How does a small helical protein grip a surface where greasy and charged side chains lie side by side? That is the problem posed by this site on a nuclear transport factor 2 family protein from Bacteroidota. Its strands present aromatic rings among polar groups, and arginine, lysine and aspartate are mixed in, so a binder has to negotiate both shape and charge.

The target sequence is MKKFSFIISILFVSISSNAQSDASTIRDIETVCNYYLIGGTNGDSIMYSKAFAPDGQMRFVRNDTLFNVSLKDFMARMKNSGIKQNRTTKIENIQVFGTAATAKLTIEYPTFFYHDIMGLLKTKDGWKIVSKIFYREDKTK

The starting binder, a three-helix protein of 63 residues, is SLPPEEEVRQQFAMIASMQETVKDPAVQKVLEETRQMLLRGPTADVRAYARETLQELDQAFNH

This is the structural model for those sequences.
């Protein structure tokens, strides 16, 4: 009678004891992203300016050209109009690595989406968006 | 829809506004090229190009 010894390798996964602080950090980043999303939807330049580090950058590609607009210039262009835009917004994903994070945001307009990929840093003044890159997706009907 | 003369006035106004506030050299180049095309002759094709270009940039800068 041949004994088959089946060795089950049990991978011991260490569960972090800081799960509560991770949830709090995600909520803080969501708050910062919502300053941008809600402020932008409502024409509230005071609110969305709270989301950004002024020495950060907005970048995108158009016709194979890289555009690099300071977040200071981006914010200075916005008026405090109070005019609500016809759009919906969603925070899709947040990843946190110490004092650095990414956030994927979707902004849906009637005929297109913006796909924002935000880089955030935890500063002495809290979490701030330092990098905004995006892609415009036109709807096909 | 806007009459051609009114659309061109709005296109020049949008270019001027963006040139004043957005200092990136690549943005400035696209805006200046668009302005020069309109100055040479705001044909239907030129107005359509300017409309698409300026709407895309304005949406990018206000989302």
């Amino acid at each position: 009678m041949k004994k088959f010894s089946f060795i089950i390798s049990i991978l011991f996964v260490s569960i972090s004891s800081n799960a509560q602080s991770d949830a709090s950090t995600i909520r803080d980043i969501e708050t910062v992203c919502n300053y941008y999303l809600i402020g932008g939807t409502n024409g509230d330049s005071i609110m969305y300016s709270k989301a950004f580090a002024p020495d950060g950058q907005m970048r995108f590609v158009r016709n194979d050209t890289l555009f690099n607009v300071s977040l200071k210039d981006f914010m200075a262009r916005m008026k405090n109009s109070g005019i609500k835009q016809n759009r919906t917004t969603k925070i899709e994903n947040i990843q946190v690595f110490g004092t650095a994070a990414t956030a994927k945001l979707t902004i849906e307009y009637p005929t297109f989406f913006y796909h924002d990929i935000m880089g955030l840093l935890k500063t002495k003044d809290g979490w701030k968006i330092v990098s905004k890159i995006f892609y415009r997706e036109d709807k096909t009907k | 829809s806007l009459p051609p003369e009114e659309e061109v006035r709005q296109q020049f106004a949008m270019i001027a506004s963006m040139q004043e506030t957005v200092k990136d050299p690549a943005v400035q180049k696209v805006l200046e090229e668009t302005r020069q095309m309109l100055l040479r002759g705001p044909t239907a094709d030129v107005r359509a190009y300017a409309r698409e270009t300026l709407q895309e940039l304005d949406q990018a800068f206000n989302h």

Each trial makes one substitution in the parent sequence, meaning the best binder so far. However believable they seem, the structures and binding effects described here are computed, and none has been measured.

Problem 1. Tyr49, in the binder's third helix, has no lasting contact with the target. Is changing tyrosine 49 to phenylalanine predicted to damage the interface?

Solution. No, binding is expected to hold. Phe49 also stays clear of the target, so the missing hydroxyl probably matters little. Binder Phe61 picks up a contact with target Phe74, without evident benefit. The parent sequence stays.

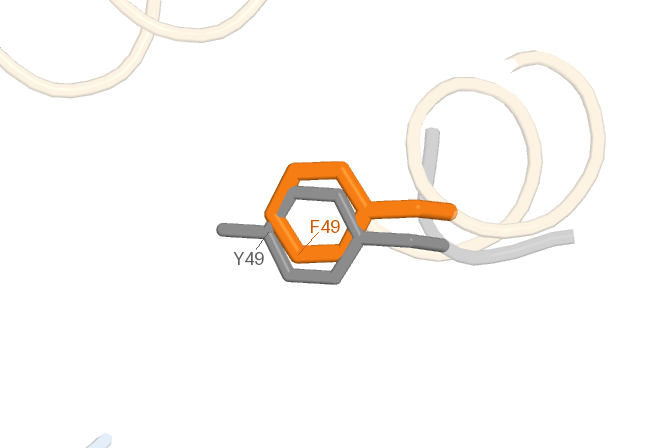
Tyrosine 49 to phenylalanine, with the old side chain gray and the new one orange; target residues, blue in other close-ups, are too distant to appear. Throughout, dashed lines are the polar contacts of just the one model drawn; the text goes by what most predictions agree on, which may be fewer bonds.

Problem 2. Binder Asp24, in the loop between the first and second helices, rests against target Asn68 and hydrogen-bonds to its backbone. Does changing aspartate 24 to asparagine leave the predicted affinity intact?

Solution. No, predicted affinity drops, and Asp24 stays. Asn24 makes the same contacts, and binder His63 adds a backbone hydrogen bond to target Tyr48, so the contacts do not explain the decline. Removing the negative charge may be responsible.

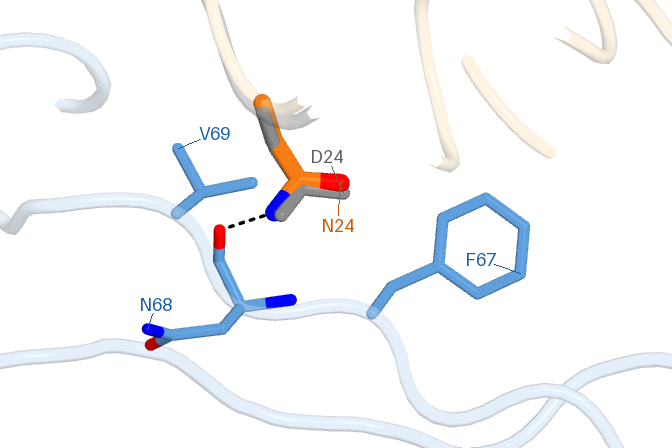
Aspartate 24 to asparagine, beside target Phe67, Asn68 and Val69.

Problem 3. Val27, in the binder's second helix, leans on Phe67 in a target strand. Good or bad for modelled binding: valine 27 to methionine?

Solution. Good, by prediction, and Met27 enters the parent sequence. It still touches Phe67, and its longer, flexible side chain plausibly fits the ring better. Other contacts shift too: binder Phe61 trades target Phe60 for Val69 and Phe74, binder Leu57 leaves Phe67, and target Arg77 loses a salt bridge to binder Asp58 while gaining a backbone hydrogen bond with binder Ser17.

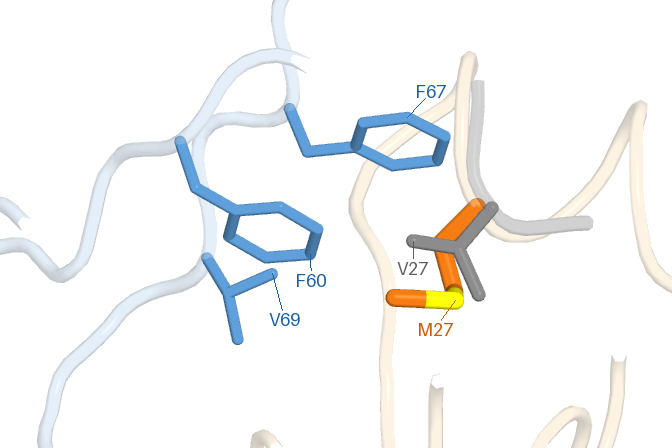
Valine 27 to methionine, with target Phe60, Phe67 and Val69.

Problem 4. Binder Asp24 now lies against target Phe67, Asn68 and Val69, still bonded to the Asn68 backbone. Would changing aspartate 24 to glutamate harm the modelled interface?

Solution. No, predicted binding is about the same, and the parent sequence is unchanged. Glu24 preserves these contacts along with the charge, which suggests that the loop can accommodate a longer acid.

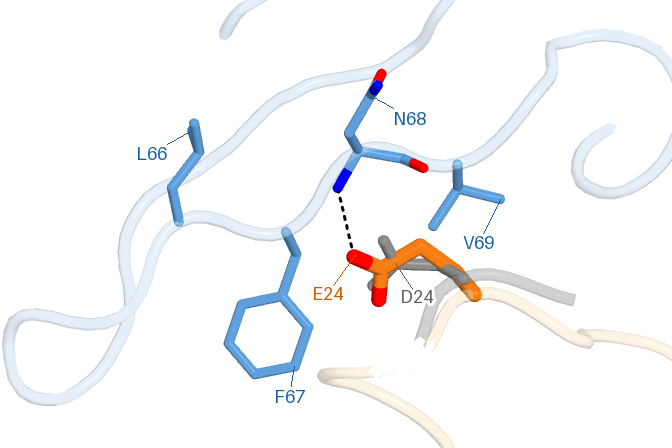
Aspartate 24 to glutamate, alongside target Leu66, Phe67, Asn68 and Val69.

Problem 5. Ala26, in the binder's second helix, touches target Phe67. Does the computed affinity survive changing alanine 26 to tyrosine?

Solution. No, computed affinity falls sharply, so Ala26 remains. Tyr26 reaches target Thr65 as well as Phe67, but binder Lys23 loses its backbone hydrogen bond to target Asp73, and binder Asp24 parts from target Val69. The bulky ring probably pushes the neighbouring loop out of place.

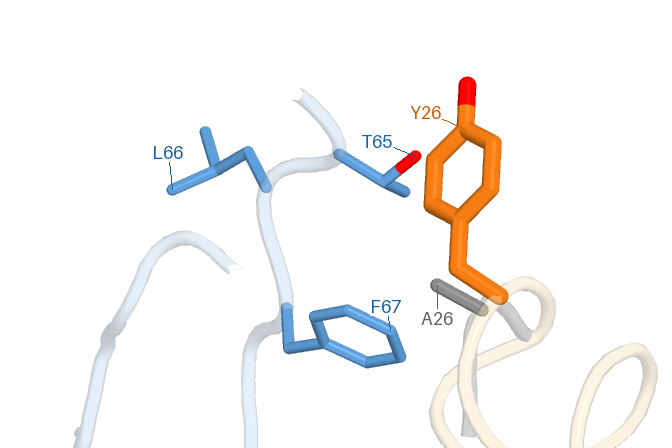
Alanine 26 to tyrosine, near target Thr65, Leu66 and Phe67.

Problem 6. Binder Asp24 holds the Asn68 backbone and covers the target strand from Phe67 to Val69. Good or bad for predicted binding: aspartate 24 to tyrosine?

Solution. Very bad in the model, and the substitution is discarded. Tyr24 bonds to the backbone of target Leu66 instead and lies against Leu66, Phe67 and Asn68, while the backbone bond from binder Lys23 to target Asp73 disappears. Like asparagine, tyrosine removes the charge, and its bulk seems to displace the loop as well.

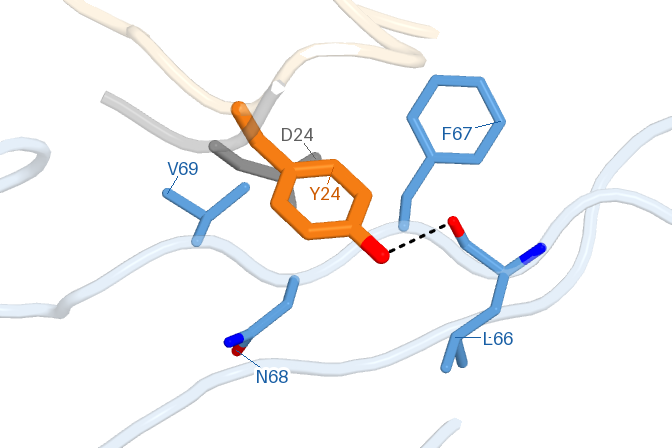
Aspartate 24 to tyrosine, with target Leu66, Phe67, Asn68 and Val69.

Problem 7. Phe61, in the binder's third helix, nestles among target Met58, Val69, Phe74 and Arg77. Can you tell whether changing phenylalanine 61 to lysine damages the predicted interface?

Solution. Yes, binding is expected to suffer greatly, and Phe61 is kept. Of those partners, Lys61 touches only Arg77, and its positive charge sits near those of target Arg77 and Lys79. The binder's loop also loses touch with Val69. Lost hydrophobic burial and charge repulsion likely outweigh the contacts gained elsewhere.

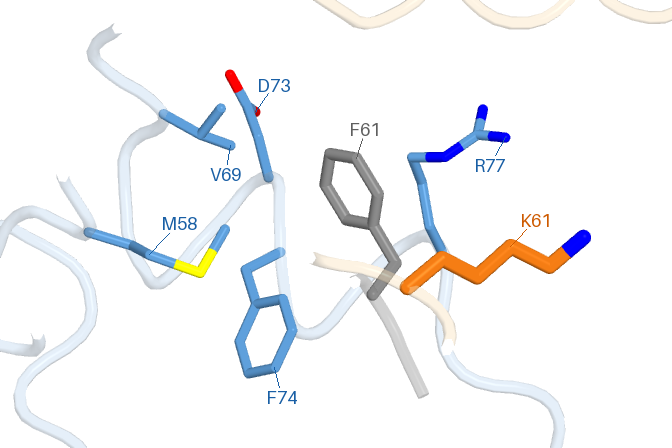
Phenylalanine 61 to lysine, among target Met58, Val69, Asp73, Phe74 and Arg77.

Problem 8. Ala60, in the binder's third helix, meets Phe134 on a target strand. Does changing alanine 60 to isoleucine leave the predicted affinity as it is?

Solution. No, predicted affinity actually increases, and Ile60 joins Met27 in the parent sequence. It keeps Phe134 and reaches target Met58 and Phe60, probably filling hydrophobic space that a methyl group leaves empty. Elsewhere, binder Thr21 gains contact with target Ala76, and binder Thr53 gives up its hydrogen bond to target Arg62.

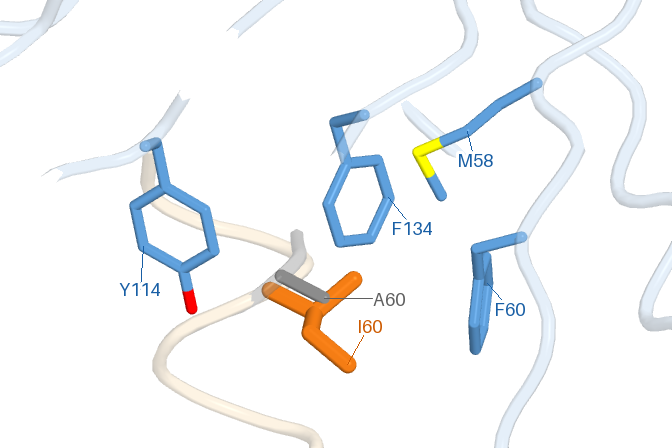
Alanine 60 to isoleucine, with target Met58, Phe60, Tyr114 and Phe134.

Problem 9. Binder Met27 sits against the ring of target Phe67. Good or bad for computed binding: methionine 27 to glutamine?

Solution. Bad, with a large predicted loss, so Met27 stays. Gln27 still touches Phe67, but binder Ser17 loses its hydrogen bonds to target Arg77, and binder Thr21 leaves target Ala76. Glutamine is about as long as methionine, so the likely cost is placing a polar amide against a greasy surface.

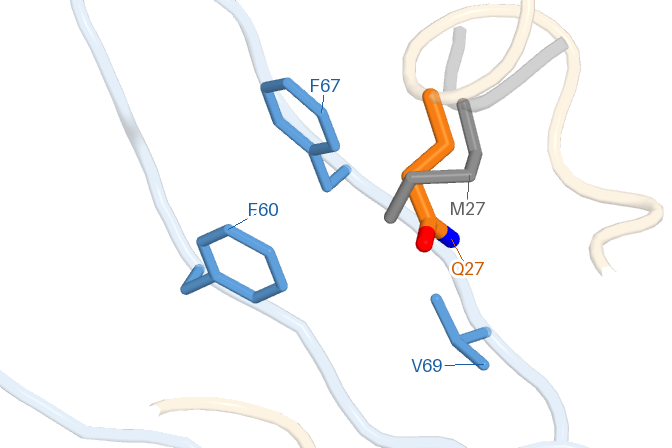
Methionine 27 to glutamine, beside target Phe60, Phe67 and Val69.

Problem 10. Leu57, in the binder's third helix, has no persistent target contact in the parent sequence. Does changing leucine 57 to phenylalanine hurt the modelled interface?

Solution. No, binding is predicted to hold without improving, and Leu57 remains. Phe57 reaches target Arg62 and Phe67, while binder Phe61 loses target Met58. The gain and the loss may cancel.

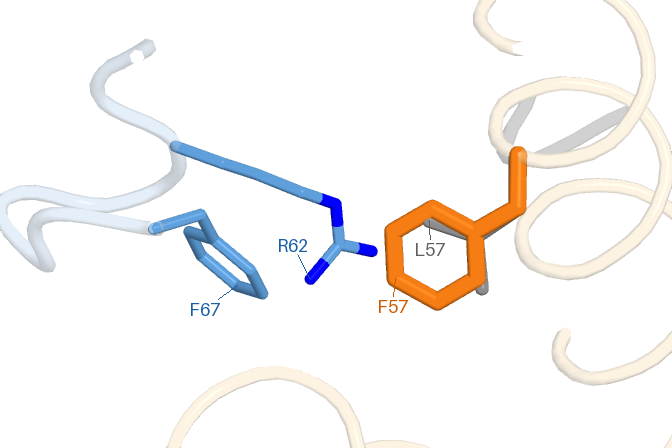
Leucine 57 to phenylalanine, near target Arg62 and Phe67.

Problem 11. Pro3, in the binder's opening loop, makes no stable contact with the target. Is the expected affinity intact after changing proline 3 to serine?

Solution. Yes, expected affinity is intact, and the parent sequence stands. Ser3 finds no partner either, so the extra backbone freedom presumably has little bearing on the interface.

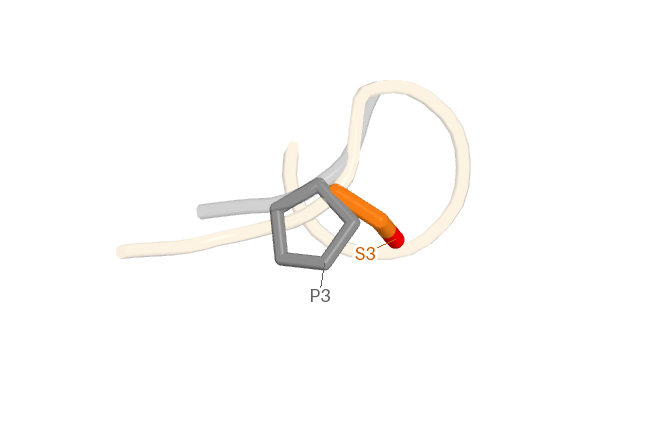
Proline 3 to serine, with no target residue near enough to draw.

Problem 12. Binder Met27 has target Phe67 as its partner. Good or bad for predicted binding: methionine 27 to leucine?

Solution. Neither, according to the model, and Met27 is retained. Leu27 also rests on Phe67, although binder Asp24 slips off target Val69. Taken with valine and glutamine, this suggests that the position suits a nonpolar side chain larger than valine, with no special need for sulfur.

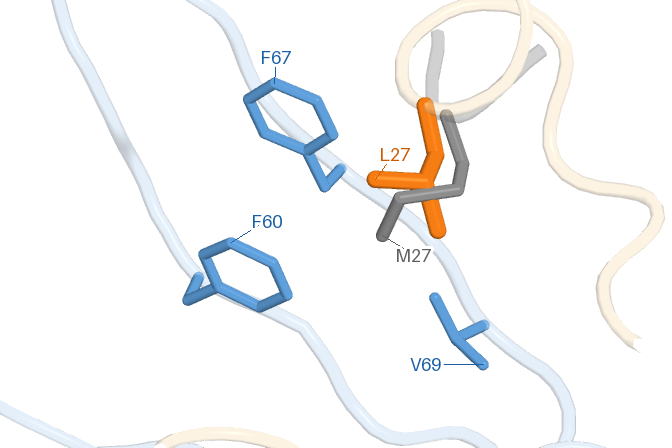
Methionine 27 to leucine, with target Phe60, Phe67 and Val69.

Problem 13. Arg9, in the binder's first helix, has no regular partner on the target. Is changing arginine 9 to lysine expected to weaken the interface?

Solution. No, modelled binding stays about level, and Arg9 is kept. Lys9 preserves the charge and likewise does not engage the target, which probably explains the tolerance. Binder Thr21 loses target Ala76 at no apparent cost.

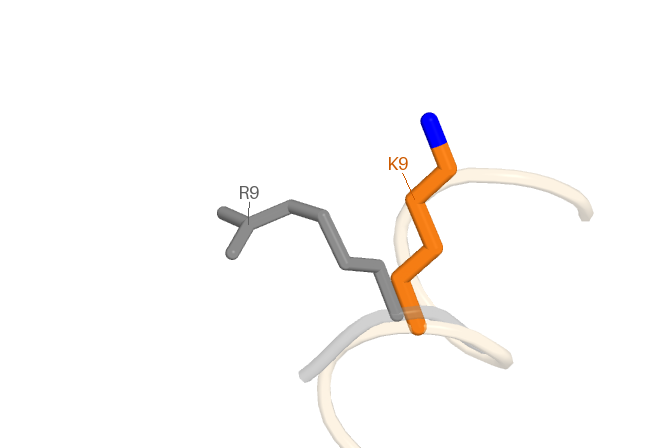
Arginine 9 to lysine, too far from the target for any of its residues to appear.

Problem 14. Gln59, in the binder's third helix, hydrogen-bonds to target Tyr109 and lies against Phe112 and Tyr114. Does changing glutamine 59 to asparagine preserve the computed affinity?

Solution. Yes, computed affinity is much the same, and the parent sequence stays. The shorter Asn59 keeps only Phe112, and binder Thr21 again leaves target Ala76. The lost contacts apparently contribute little, perhaps because water can replace the hydrogen bond.

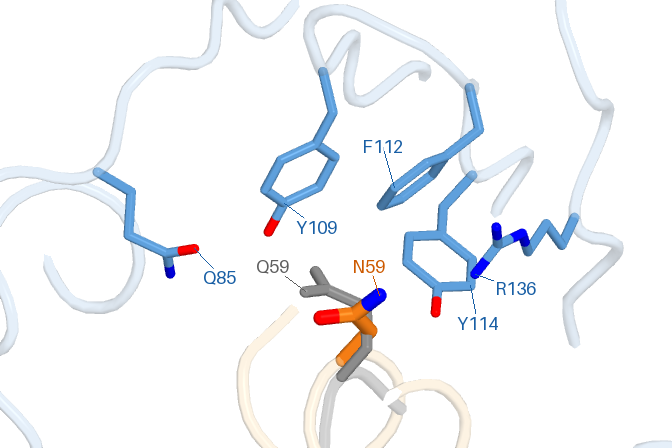
Glutamine 59 to asparagine, among target Gln85, Tyr109, Phe112, Tyr114 and Arg136.

Problem 15. Asn62 ends the binder's third helix, touching target Met78 and making a backbone hydrogen bond to target Gln85. Good or bad for modelled binding: asparagine 62 to threonine?

Solution. Neither good nor bad in the prediction, so Asn62 remains. Thr62 lets go of Met78 but keeps the bond to Gln85, which seems not to require a particular side chain.

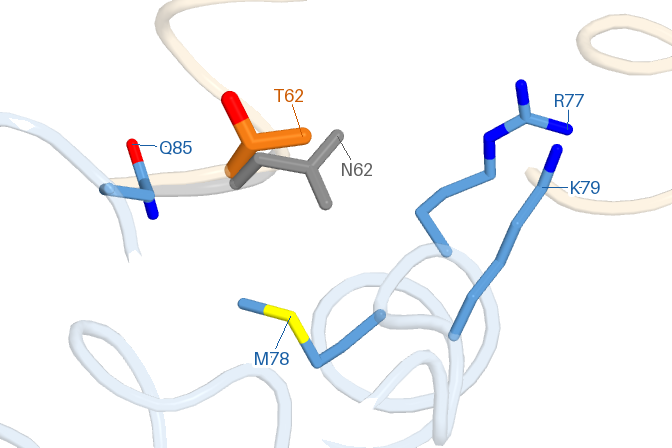
Asparagine 62 to threonine, beside target Arg77, Met78, Lys79 and Gln85.

Problem 16. Binder Asn62 contacts the target's loop residues Met78 and Gln85. Would changing asparagine 62 to glutamate damage the predicted interface?

Solution. No, predicted binding holds steady, and the substitution is not adopted. Glu62 keeps the Gln85 bond and exchanges Met78 for contact and a salt bridge with target Lys79, while binder Thr21 loses target Ala76. The new ion pair may only repay the cost of taking water away from its charges.

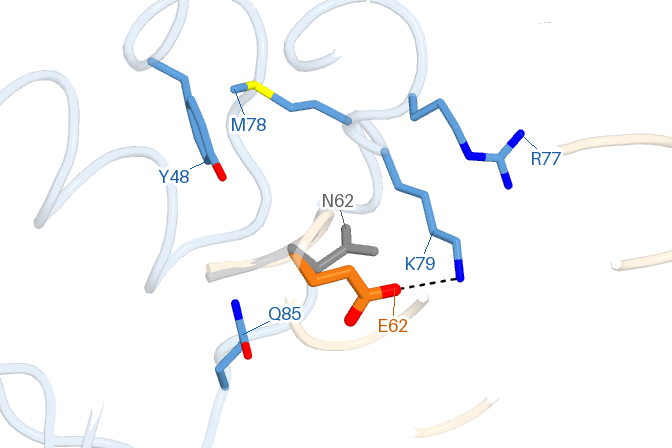
Asparagine 62 to glutamate, with target Tyr48, Arg77, Met78, Lys79 and Gln85.

Problem 17. The ring of binder Phe61 touches target Met58, Val69, Phe74 and Arg77. Does changing phenylalanine 61 to valine leave the modelled affinity intact?

Solution. No, modelled affinity drops, and Phe61 stays. Val61 reaches only Arg77. A salt bridge from binder Asp58 to that arginine and a contact between binder His63 and target Lys132 do not compensate. Valine avoids lysine's charge, which may explain the milder loss, but it appears too small for the pocket.

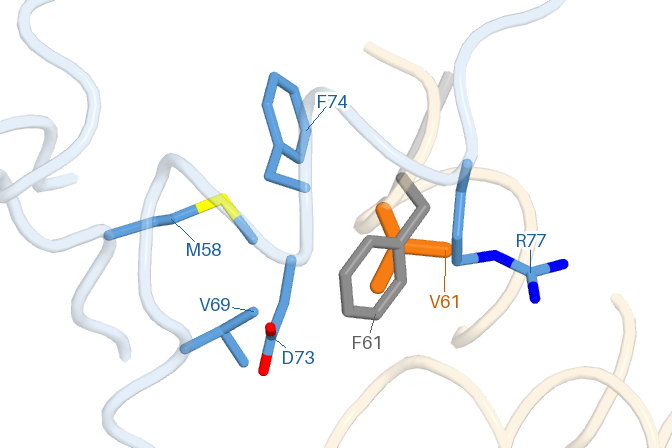
Phenylalanine 61 to valine, among target Met58, Val69, Asp73, Phe74 and Arg77.

Problem 18. The binder's loop residue Lys23 hydrogen-bonds through its backbone to Asp73 in a target helix. Good or bad for predicted binding: lysine 23 to glutamate?

Solution. Neither, as computed, and Lys23 is retained. Glu23 brings a negative charge close to that of Asp73, yet the backbone bond survives. The main chain probably matters more here than the side chain's charge.

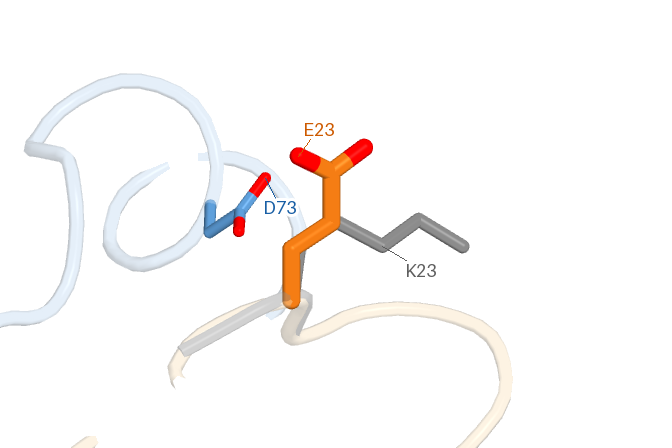
Lysine 23 to glutamate, next to target Asp73.

Problem 19. Val22, in the same binder loop, rests against target Val69 and Arg77. Is changing valine 22 to glutamate predicted to harm the interface?

Solution. Yes, binding is expected to suffer, so Val22 stays. Glu22 forms a salt bridge with Arg77, and binder Lys23 forms another with target Asp73. However, valine's packing is gone, binder Ser17 loses its hydrogen bonds to Arg77, and binder Thr21 leaves target Ala76. The acid may draw the arginine away from a more favorable arrangement.

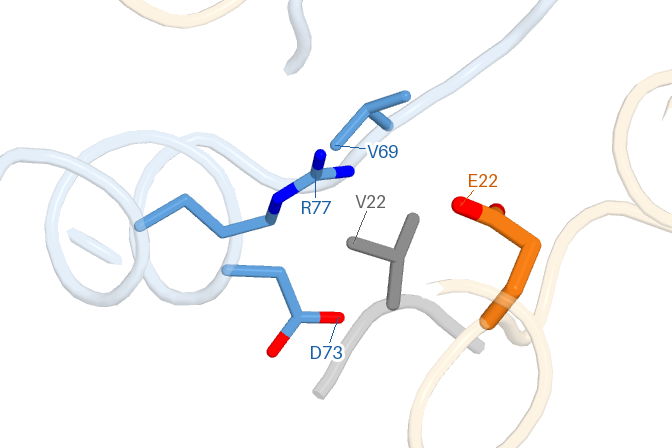
Valine 22 to glutamate, with target Val69, Asp73 and Arg77.

The best design overall carries valine 27 to methionine and alanine 60 to isoleucine. It is predicted to bind far better than the starting binder, and its interface is modelled with confidence.

Its sequence is SLPPEEEVRQQFAMIASMQETVKDPAMQKVLEETRQMLLRGPTADVRAYARETLQELDQIFNH

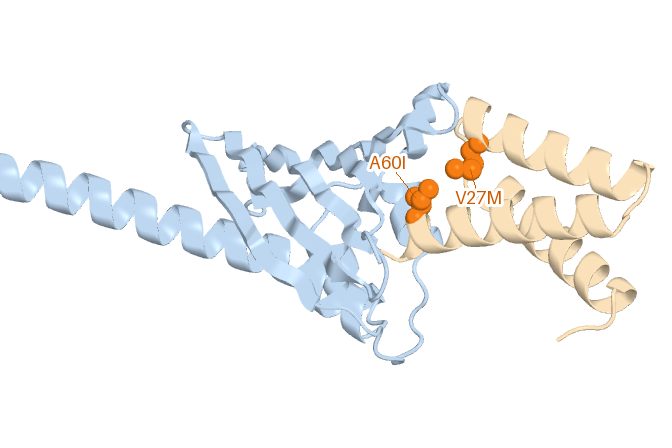
The final complex, with the target pale blue, the binder pale orange and the substituted side chains, Met27 and Ile60, as orange spheres.

The predictions favor a binder that matches this target's hydrophobic patches with side chains of fitting size. Binder position 27 does best with methionine or leucine against target Phe67. Position 60 benefits from isoleucine reaching target Met58, Phe60 and Phe134, and position 61 prefers phenylalanine among target Met58, Val69, Phe74 and Arg77. Binder His63 also contacts target Tyr36, Tyr114 and Asp116, among others, but no trial tests it.

Around the binder's loop, the predictions favor nonpolar valine at 22, a backbone hydrogen bond from 23 to target Asp73, an acid at 24 bonded to the target's Asn68 backbone, and a small residue at 26. Binder positions 3, 9, 23, 49, 57, 59 and 62 tolerate the substitutions tried, and added salt bridges bring no evident reward. What the predictions advise against is a bulky ring at 24 or 26, loss of the charge at 24, a small side chain at 61, and polar or charged groups in place of the nonpolar ones at 22, 27 and 61.